Interviewer: The target is the outer membrane protein assembly factor BamE from Shewanella: MEGREQAARIGFWGKLQSIALTAVAVMLWFGQWNDTKEAVNSAYESFVAHWTNDIEYKQISHLHVGQTKAYVTSLFGTPHVSKRSSVDTDVYYFYYGHPKYQLTLAIKDERLSGYAIVGLQPDFQAAIPYLNRTLLSDNLASYFLGVDSYFSDANNLEYYAEAHDLGKSVMFYSLILGAVNYGSLGSQDVAVIAQLNAQLDRGVDDIGGALAASRKLEPNYFAVTELAPQVMIEALLTHFEYKTLLKSQ

The starting nanobody, numbered sequentially along its chain, is: QVQLVESGGGLVQAGGSLRLSCAVSGRTSLIYTVGWFRQAPGKEREFVAGIRWKNGKTYVADSAKGRFTISRDNAKNSVYLQMDSLKPEDTALYYCAAAVNGVIGDRSRPSNYLYWGQGTQVTVSS

In silico complex, binder last:
Amino acid sequence: MEGREQAARIGFWGKLQSIALTAVAVMLWFGQWNDTKEAVNSAYESFVAHWTNDIEYKQISHLHVGQTKAYVTSLFGTPHVSKRSSVDTDVYYFYYGHPKYQLTLAIKDERLSGYAIVGLQPDFQAAIPYLNRTLLSDNLASYFLGVDSYFSDANNLEYYAEAHDLGKSVMFYSLILGAVNYGSLGSQDVAVIAQLNAQLDRGVDDIGGALAASRKLEPNYFAVTELAPQVMIEALLTHFEYKTLLKSQ
Amino acid sequence: QVQLVESGGGLVQAGGSLRLSCAVSGRTSLIYTVGWFRQAPGKEREFVAGIRWKNGKTYVADSAKGRFTISRDNAKNSVYLQMDSLKPEDTALYYCAAAVNGVIGDRSRPSNYLYWGQGTQVTVSS
Repeated sequence: MEGREQAARIGFWGKLQSIALTAVAVMLWFGQWNDTKEAVNSAYESFVAHWTNDIEYKQISHLHVGQTKAYVTSLFGTPHVSKRSSVDTDVYYFYYGHPKYQLTLAIKDERLSGYAIVGLQPDFQAAIPYLNRTLLSDNLASYFLGVDSYFSDANNLEYYAEAHDLGKSVMFYSLILGAVNYGSLGSQDVAVIAQLNAQLDRGVDDIGGALAASRKLEPNYFAVTELAPQVMIEALLTHFEYKTLLKSQ
Repeated sequence: QVQLVESGGGLVQAGGSLRLSCAVSGRTSLIYTVGWFRQAPGKEREFVAGIRWKNGKTYVADSAKGRFTISRDNAKNSVYLQMDSLKPEDTALYYCAAAVNGVIGDRSRPSNYLYWGQGTQVTVSS
């Protein structure tokens, strides 16, 4: 598709169009190509960053359960952190940091058996696999009507996550959706998760209200796996691990 | 991984008592809840009682309330099911199961438990 030459087609910001076009034409005409080339490249990079996350979404969209370890590592490189699962000792977790998201791969027998994305920014609306929906586009309750399996913590990491079997389309995969706090949730969202966990810790019999409140959170996290959902939940790094091992890169 | 081994099953007369034990080993820090389930021949697996690993809170199914008590020995990493006033309808294969890290869903649902023992038979004669 049209690249940098097409930058002139895109809407220049109207306030500056006359001056910018004139300056570019004059610089090209007088052979100041290096300065013009850098200015065009910088504007393109700013435009891509401003229109946000298409590059990241495309890269993530290449992931599918069942791919080889070799293929997925060719896409994302050497993992920043690797850990062996304590829940399923044949599984290894590969962790990748990025300013906009955190990626986890679950590798079993040289096979991508699961992967997870935590969006780190409020505009990171990655497509959720096997749904015609994105992260952060609505309350969790709008994505699925009911919840049989859910997972939550508020001690080492604040999160709420719920697992769903994908039925006819993907008979062996679970989809997990949730809200995970790697500095990515507001104080009200954290308080909702804390309230659910306080009730669970006390052993309250009727947690329906706190669960319903948790399902009003907008998901910033998804995982897809052929493994037990608990394997992917174990993969979530604690606040301390994320901050120390990935955020600092 | 977590391993669970049940013991203490046997034959007992109605009105009698039994104490089942579940020895828990492996990475016990993963455990959130330990539950007891039972399965009579031709029936679905049924929740009996459960205990939160961290704080010792217990949950007992309505069919067993007042008769069964679940407890934990932290020093031995063992969970016990004390069954009193046993009835013939309590006859079943009893399983110990563990739910791990943040699995809180319906605690009576077997699919929420990742690790299972092989079971111990309890038979209550009339």

Designer: All structures and binding outcomes here are predictions, with no measurements behind them.

Interviewer: The first candidate is R27H/R109K/L114F. How does it fare?

Designer: It ranks far better and becomes the parent sequence. In CDR3, L114 only grazes the target's V87, A228 and Q230, whereas phenylalanine settles against V87, A228 and V231. The binder's Y115 also gains packing against V87. H27 in CDR1 loosens contact with the target's S86, and K109 gives up arginine's salt bridge to the target's D148. Filling a hydrophobic patch plausibly outweighs those losses, though no mutation is isolated.

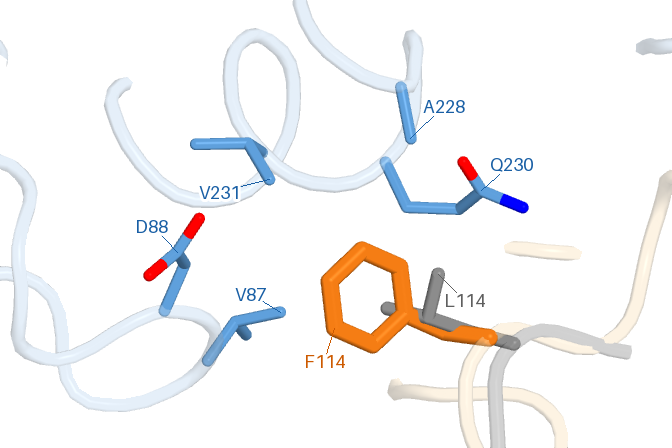
L114F, with the old side chain gray, the new one orange, and target residues V87, D88, A228, Q230 and V231 blue. Only one of the repeated predictions is pictured each time, with dashes for its possible hydrogen bonds; the discussion ignores those that don't recur across predictions.

Interviewer: What about H27S/K109N/N112Y?

Designer: It is predicted to bind much more weakly. N112 in CDR3 hydrogen-bonds to the target's S149 and D148 backbone, while the bulkier tyrosine merely brushes Q230. The binder's N109 picks up a bond to that backbone, but S27 has no lasting contact, and the nanobody shifts, losing its backbone bond from Q1 to the target's S86.

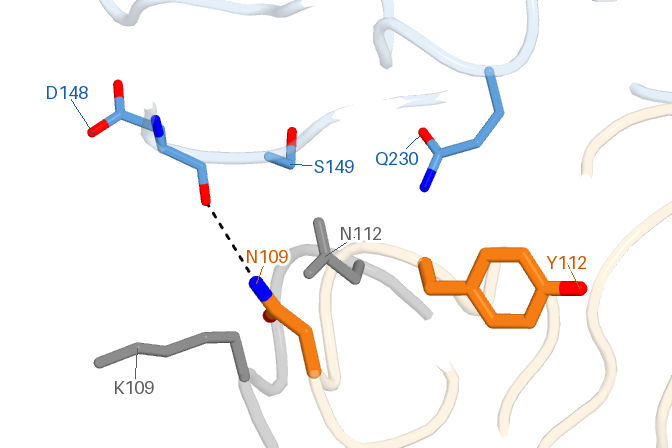
N112Y/K109N beside target residues D148, S149 and Q230.

Interviewer: And I104T/F114Y/Y115I, all in CDR3?

Designer: That ranks far worse. I104 pairs its backbone with the target's Y150 and nestles among Y150, F151, S152, L196 and L200. Smaller, polar threonine keeps only F151. I115 loses tyrosine's hydrogen bond and packing with the target's V87. Y114 adds a hydrogen bond to the target's D88, so the other two mutations look the likelier causes.

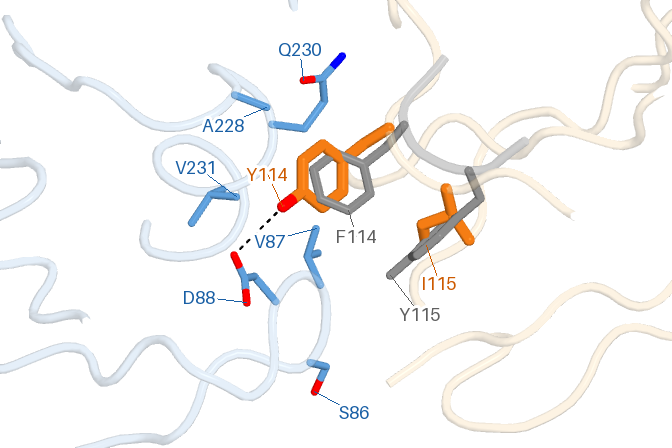
F114Y/Y115I with target residues V87, D88, A228, Q230 and V231.

Interviewer: How does R52F/G105E/N112D compare?

Designer: By the model it is far less likely to bind, and no reliable pose emerges. In the parent sequence, R52 in CDR2 hydrogen-bonds to the target's L200 backbone, which a phenylalanine side chain cannot do. G105 and N112 bond to the target's D148 to Y150 stretch, where new negative charges might be repelled by D148.

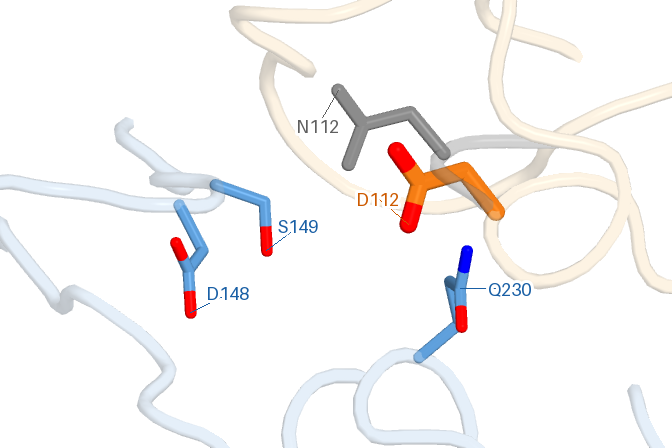
N112D near target residues D148, S149 and Q230.

Interviewer: What happens with N55H/G102V/G105A?

Designer: It ranks worse. The CDR3 glycines G102 and G105 make backbone hydrogen bonds to the target's S152 and Y150, and both bonds disappear. V102 rests against the target's F151 and Q230 instead, while A105 and CDR2's H55 make only glancing contacts. Glycine's flexibility may be what lets the loop lie along the target's strand.

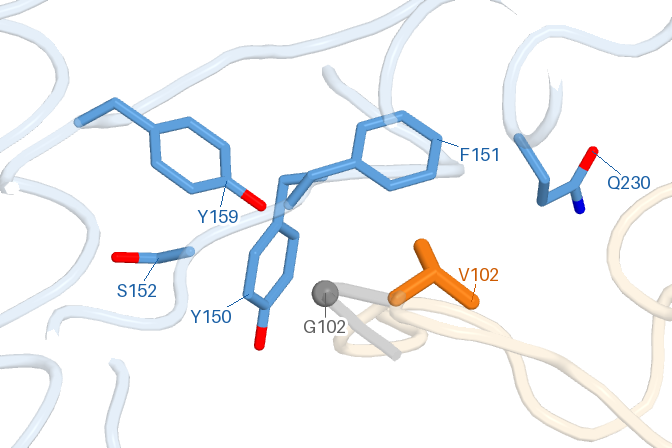
G102V with target residues Y150, F151, S152, Y159 and Q230.

Interviewer: And Y32R/D106S/Y115H?

Designer: The combination is computed to be strongly unfavorable. The nanobody cannot be placed with confidence, so only the old contacts offer clues. Y32 in CDR1 skims the target's L200, D106 pairs backbones with the target's D148, and Y115 holds the target's V87. A shorter histidine may fail to reach V87, but the cause is unresolved.

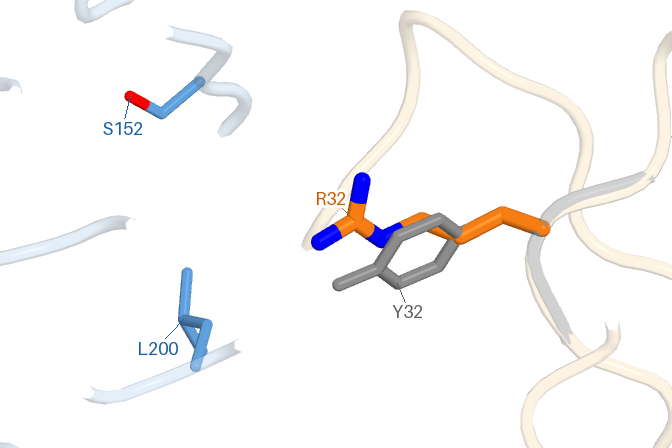
Y32R, laid onto the parent sequence's pose, with target residues S152 and L200.

Interviewer: Where does R52A/F114G/Y115F land?

Designer: It ranks far worse, with no dependable pose. Each mutation removes a group the parent sequence uses: the arginine that bonds to the target's L200 backbone, the ring covering its V87, A228 and V231, and the hydroxyl that presumably bonds to its V87 backbone.

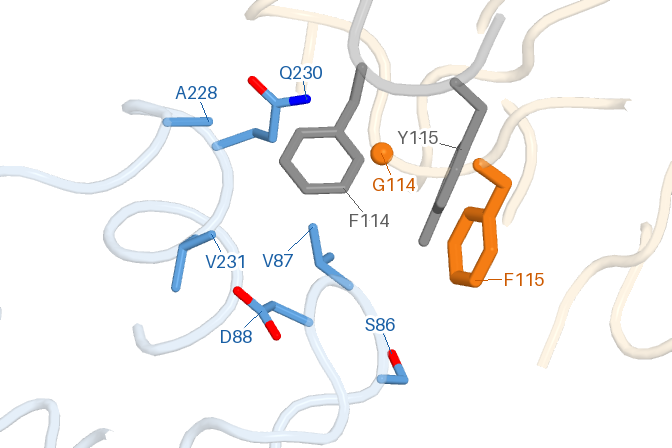
F114G/Y115F beside target residues S86, V87, A228 and V231.

Interviewer: What does G102M/I104V/N112I do?

Designer: Predicted binding is much weaker. V104 is still hydrophobic, yet retains only the target's L200 from isoleucine's broad contact. M102 trades the backbone bond with the target's S152 for contact with D153, and I112 trades bonds with the target's D148 and S149 for one from its own backbone to Q230. CDR3 seems to need a precise fit as well as hydrophobicity.

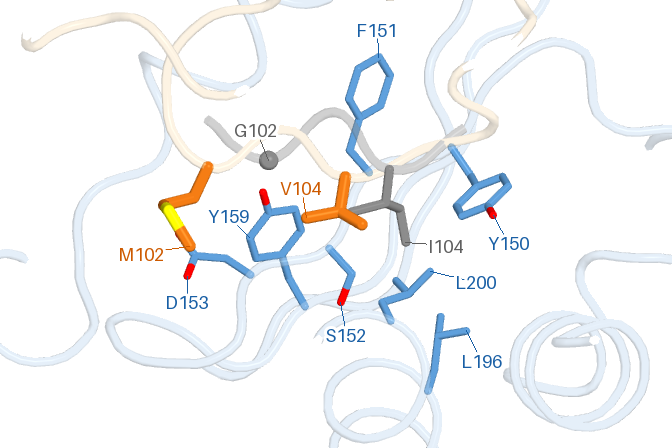
I104V/G102M among target residues Y150, F151, S152, D153, L196 and L200.

Interviewer: How about L30I/G102Y/N112M?

Designer: This candidate ranks far worse. L30 in CDR1 leans on the target's S86 and V87, but isoleucine holds neither. Y102 bonds through its backbone to the target's Y159 instead of S152, and M112 lacks asparagine's hydrogen-bonding amide. The whole pose shifts, so the CDR1 loss need not stem from isoleucine's shape.

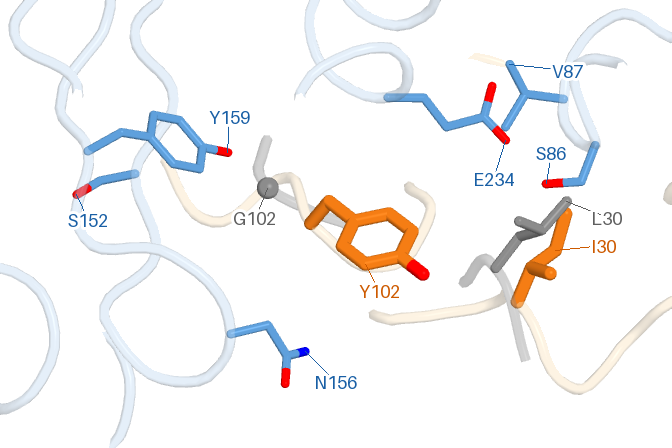
G102Y/L30I with target residues S86, V87, S152 and Y159.

Interviewer: And L30S/G102R/S108T?

Designer: It is predicted to bind more weakly. S30 loses leucine's contacts, and CDR3 position 108 has no stable contact before or after. In a shifted pose, R102 lies against the target's N156 and T238 and bonds to Y159 and the E234 and L236 backbones. These gains apparently do not repay the lost bonds to the target's S152, T89 and L200.

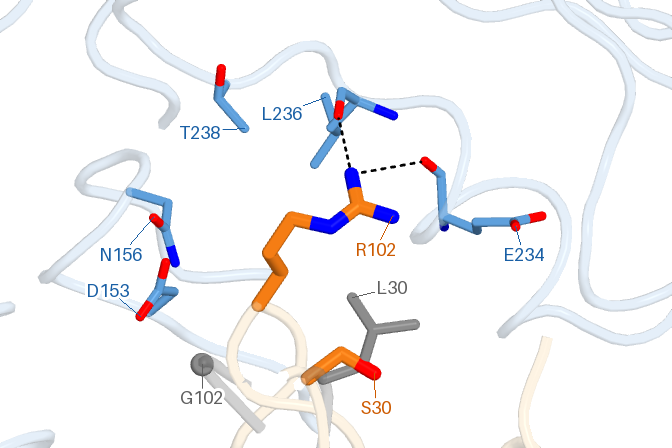
G102R/L30S, with the old binder laid onto the new pose, and target residues D153, N156, E234, L236 and T238.

Interviewer: What comes of V100L/G105L/K109H in CDR3?

Designer: The model makes it far less likely to bind and finds no trustworthy pose. In the parent sequence, V100 fits against the target's V87 and Q230, and G105 pairs with the target's Y150, so leucine could crowd either spot. K109, only grazing the target's D148, has little contact to lose.

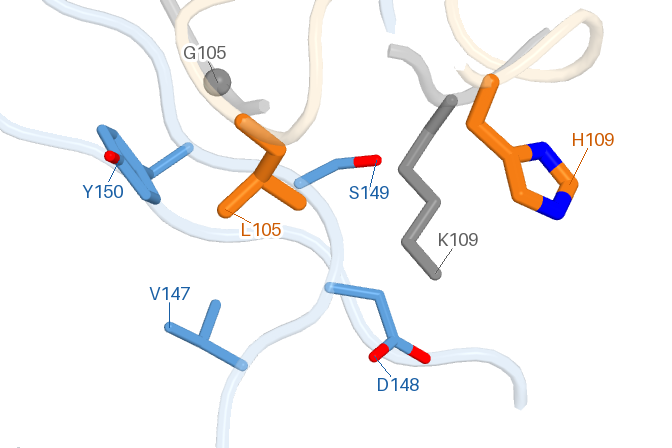
G105L/K109H along target residues V147, D148, S149 and Y150.

Interviewer: How does L30S/I104G/K109R rank?

Designer: Far worse, and its placement is uncertain. Glycine removes the side chain that reaches the target's F151, L196 and L200, while serine removes the leucine beside its S86 and V87. Losing that nonpolar surface probably matters, and restoring the binder's original R109 does not rescue the combination.

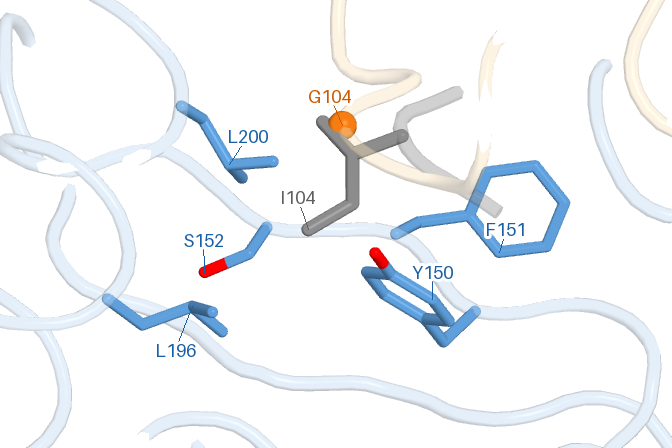
I104G with target residues Y150, F151, S152, L196 and L200.

Interviewer: And H27F/V100S/S111D?

Designer: It is computed to be very unfavorable, without a settled pose. H27 has little contact to give up, but serine would poorly replace V100's nonpolar packing. S111 in CDR3 bonds through its backbone to the target's Q230, and a charge there may be costly to bury.

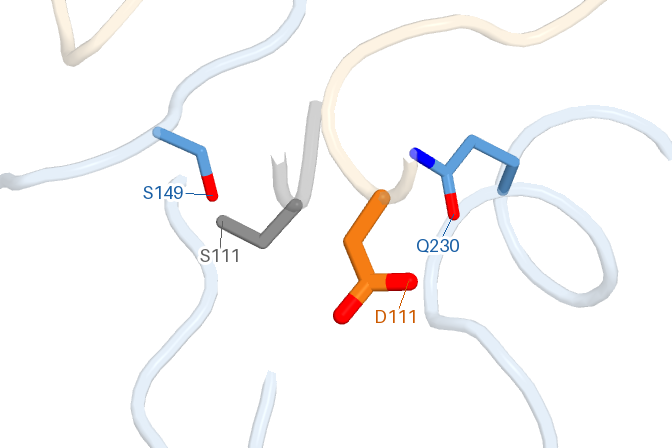
S111D beside target residues S149 and Q230.

Interviewer: What about R52H/V100F/V103I?

Designer: Much weaker binding is predicted, and no convincing complex forms. The binder's V100 and V103 both touch the target's Q230, with V103 also against F151, so enlarging both may overfill the space. Histidine may also be too short to replace R52's bond to the target's L200.

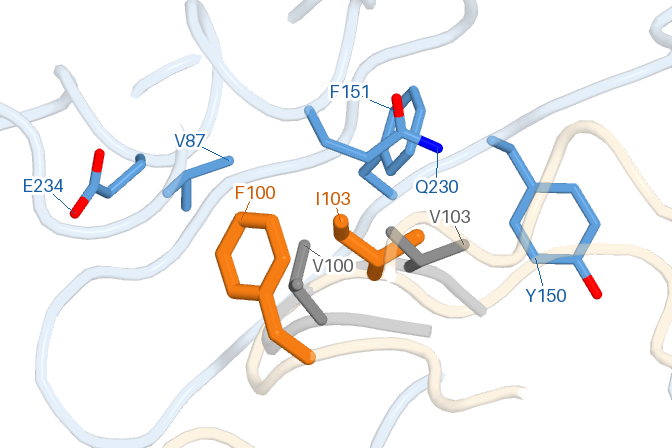
V100F/V103I among target residues V87, Y150, F151, Q230 and E234.

Interviewer: How does Y32W/N55F/S111W turn out?

Designer: It ranks far worse. W32 stays peripheral, and F55 makes firmer contact with the target's D201. W111 loses the backbone bond to the target's Q230 and only brushes D148, S149 and Q230. Large rings may suit these polar surroundings poorly, though the contacts hardly explain so large a drop.

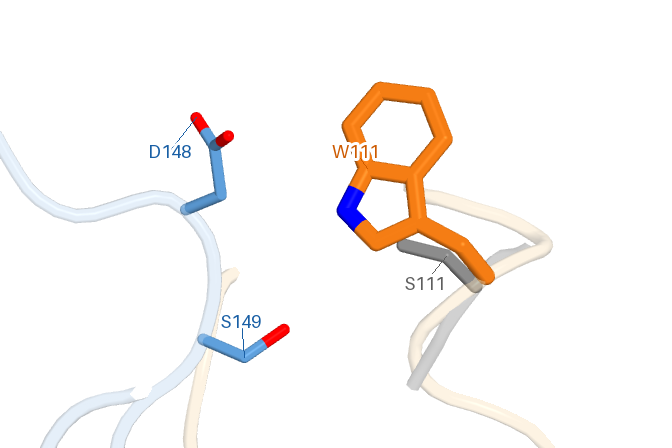
S111W near target residues D148 and S149.

Interviewer: And Y59M/R107L/S111I?

Designer: It is predicted to bind more tightly and becomes the parent sequence. Neither position 59 in CDR2 nor 107 in CDR3 has a persistent target contact before or after, and I111 keeps serine's backbone bond to the target's Q230. The contacts leave the gain unexplained, and no single mutation can take the credit.

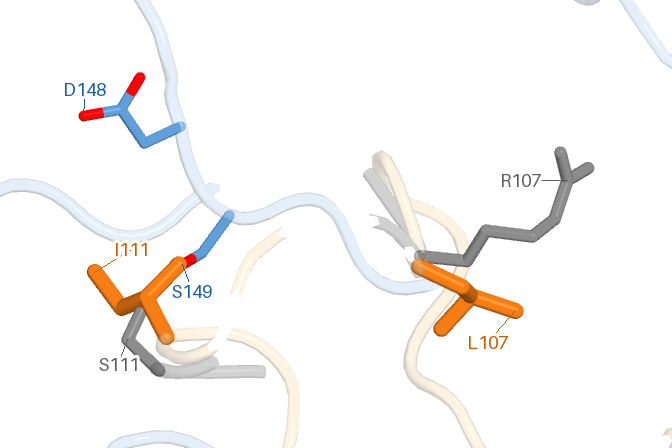
S111I/R107L with target residues D148 and S149.

Interviewer: Which design is best overall?

Designer: The one carrying R27H/Y59M/R107L/R109K/S111I/L114F, which ranks far better than the start and has a confidently predicted interface: QVQLVESGGGLVQAGGSLRLSCAVSGHTSLIYTVGWFRQAPGKEREFVAGIRWKNGKTMVADSAKGRFTISRDNAKNSVYLQMDSLKPEDTALYYCAAAVNGVIGDLSKPINYFYWGQGTQVTVSS

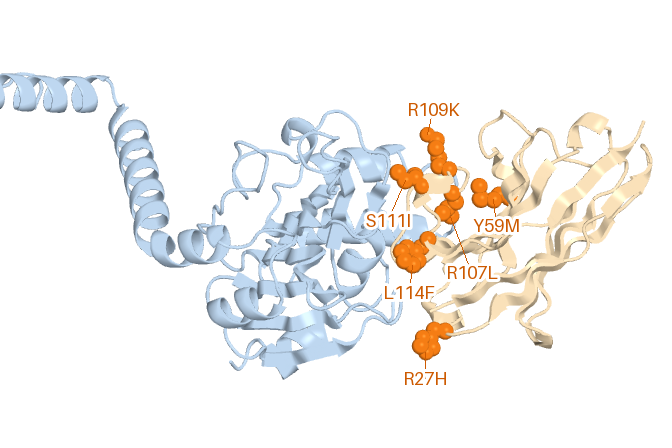
The whole final complex, with the target pale blue, the binder pale orange and side chains that differ from the start as orange spheres.

Interviewer: So what does this target want from a binder?

Designer: The predictions favor a CDR3 whose backbone pairs with the target's Y150 and S152. That goes with glycines at binder positions 102 and 105, compact valines at 100 and 103, and isoleucine at 104 reaching the target's F151, L196 and L200. They also favor the binder's aromatic F114 over the target's V87, A228 and V231, with the binder's Y115 and L30 also holding V87. Around these, the binder's Q1 bonds to the target's S86 and T89, and its K57 forms a salt bridge with the target's D205.

Binder position 111 accepts serine or isoleucine, asparagine is favored at 112, and the salt bridge from 109 appears dispensable. The predictions argue against replacing the two glycines, shrinking I104, stripping the ring from 114 or the hydroxyl from 115, and adding acidic residues near the target's D148. Because every candidate combines mutations, each of these preferences remains an inference.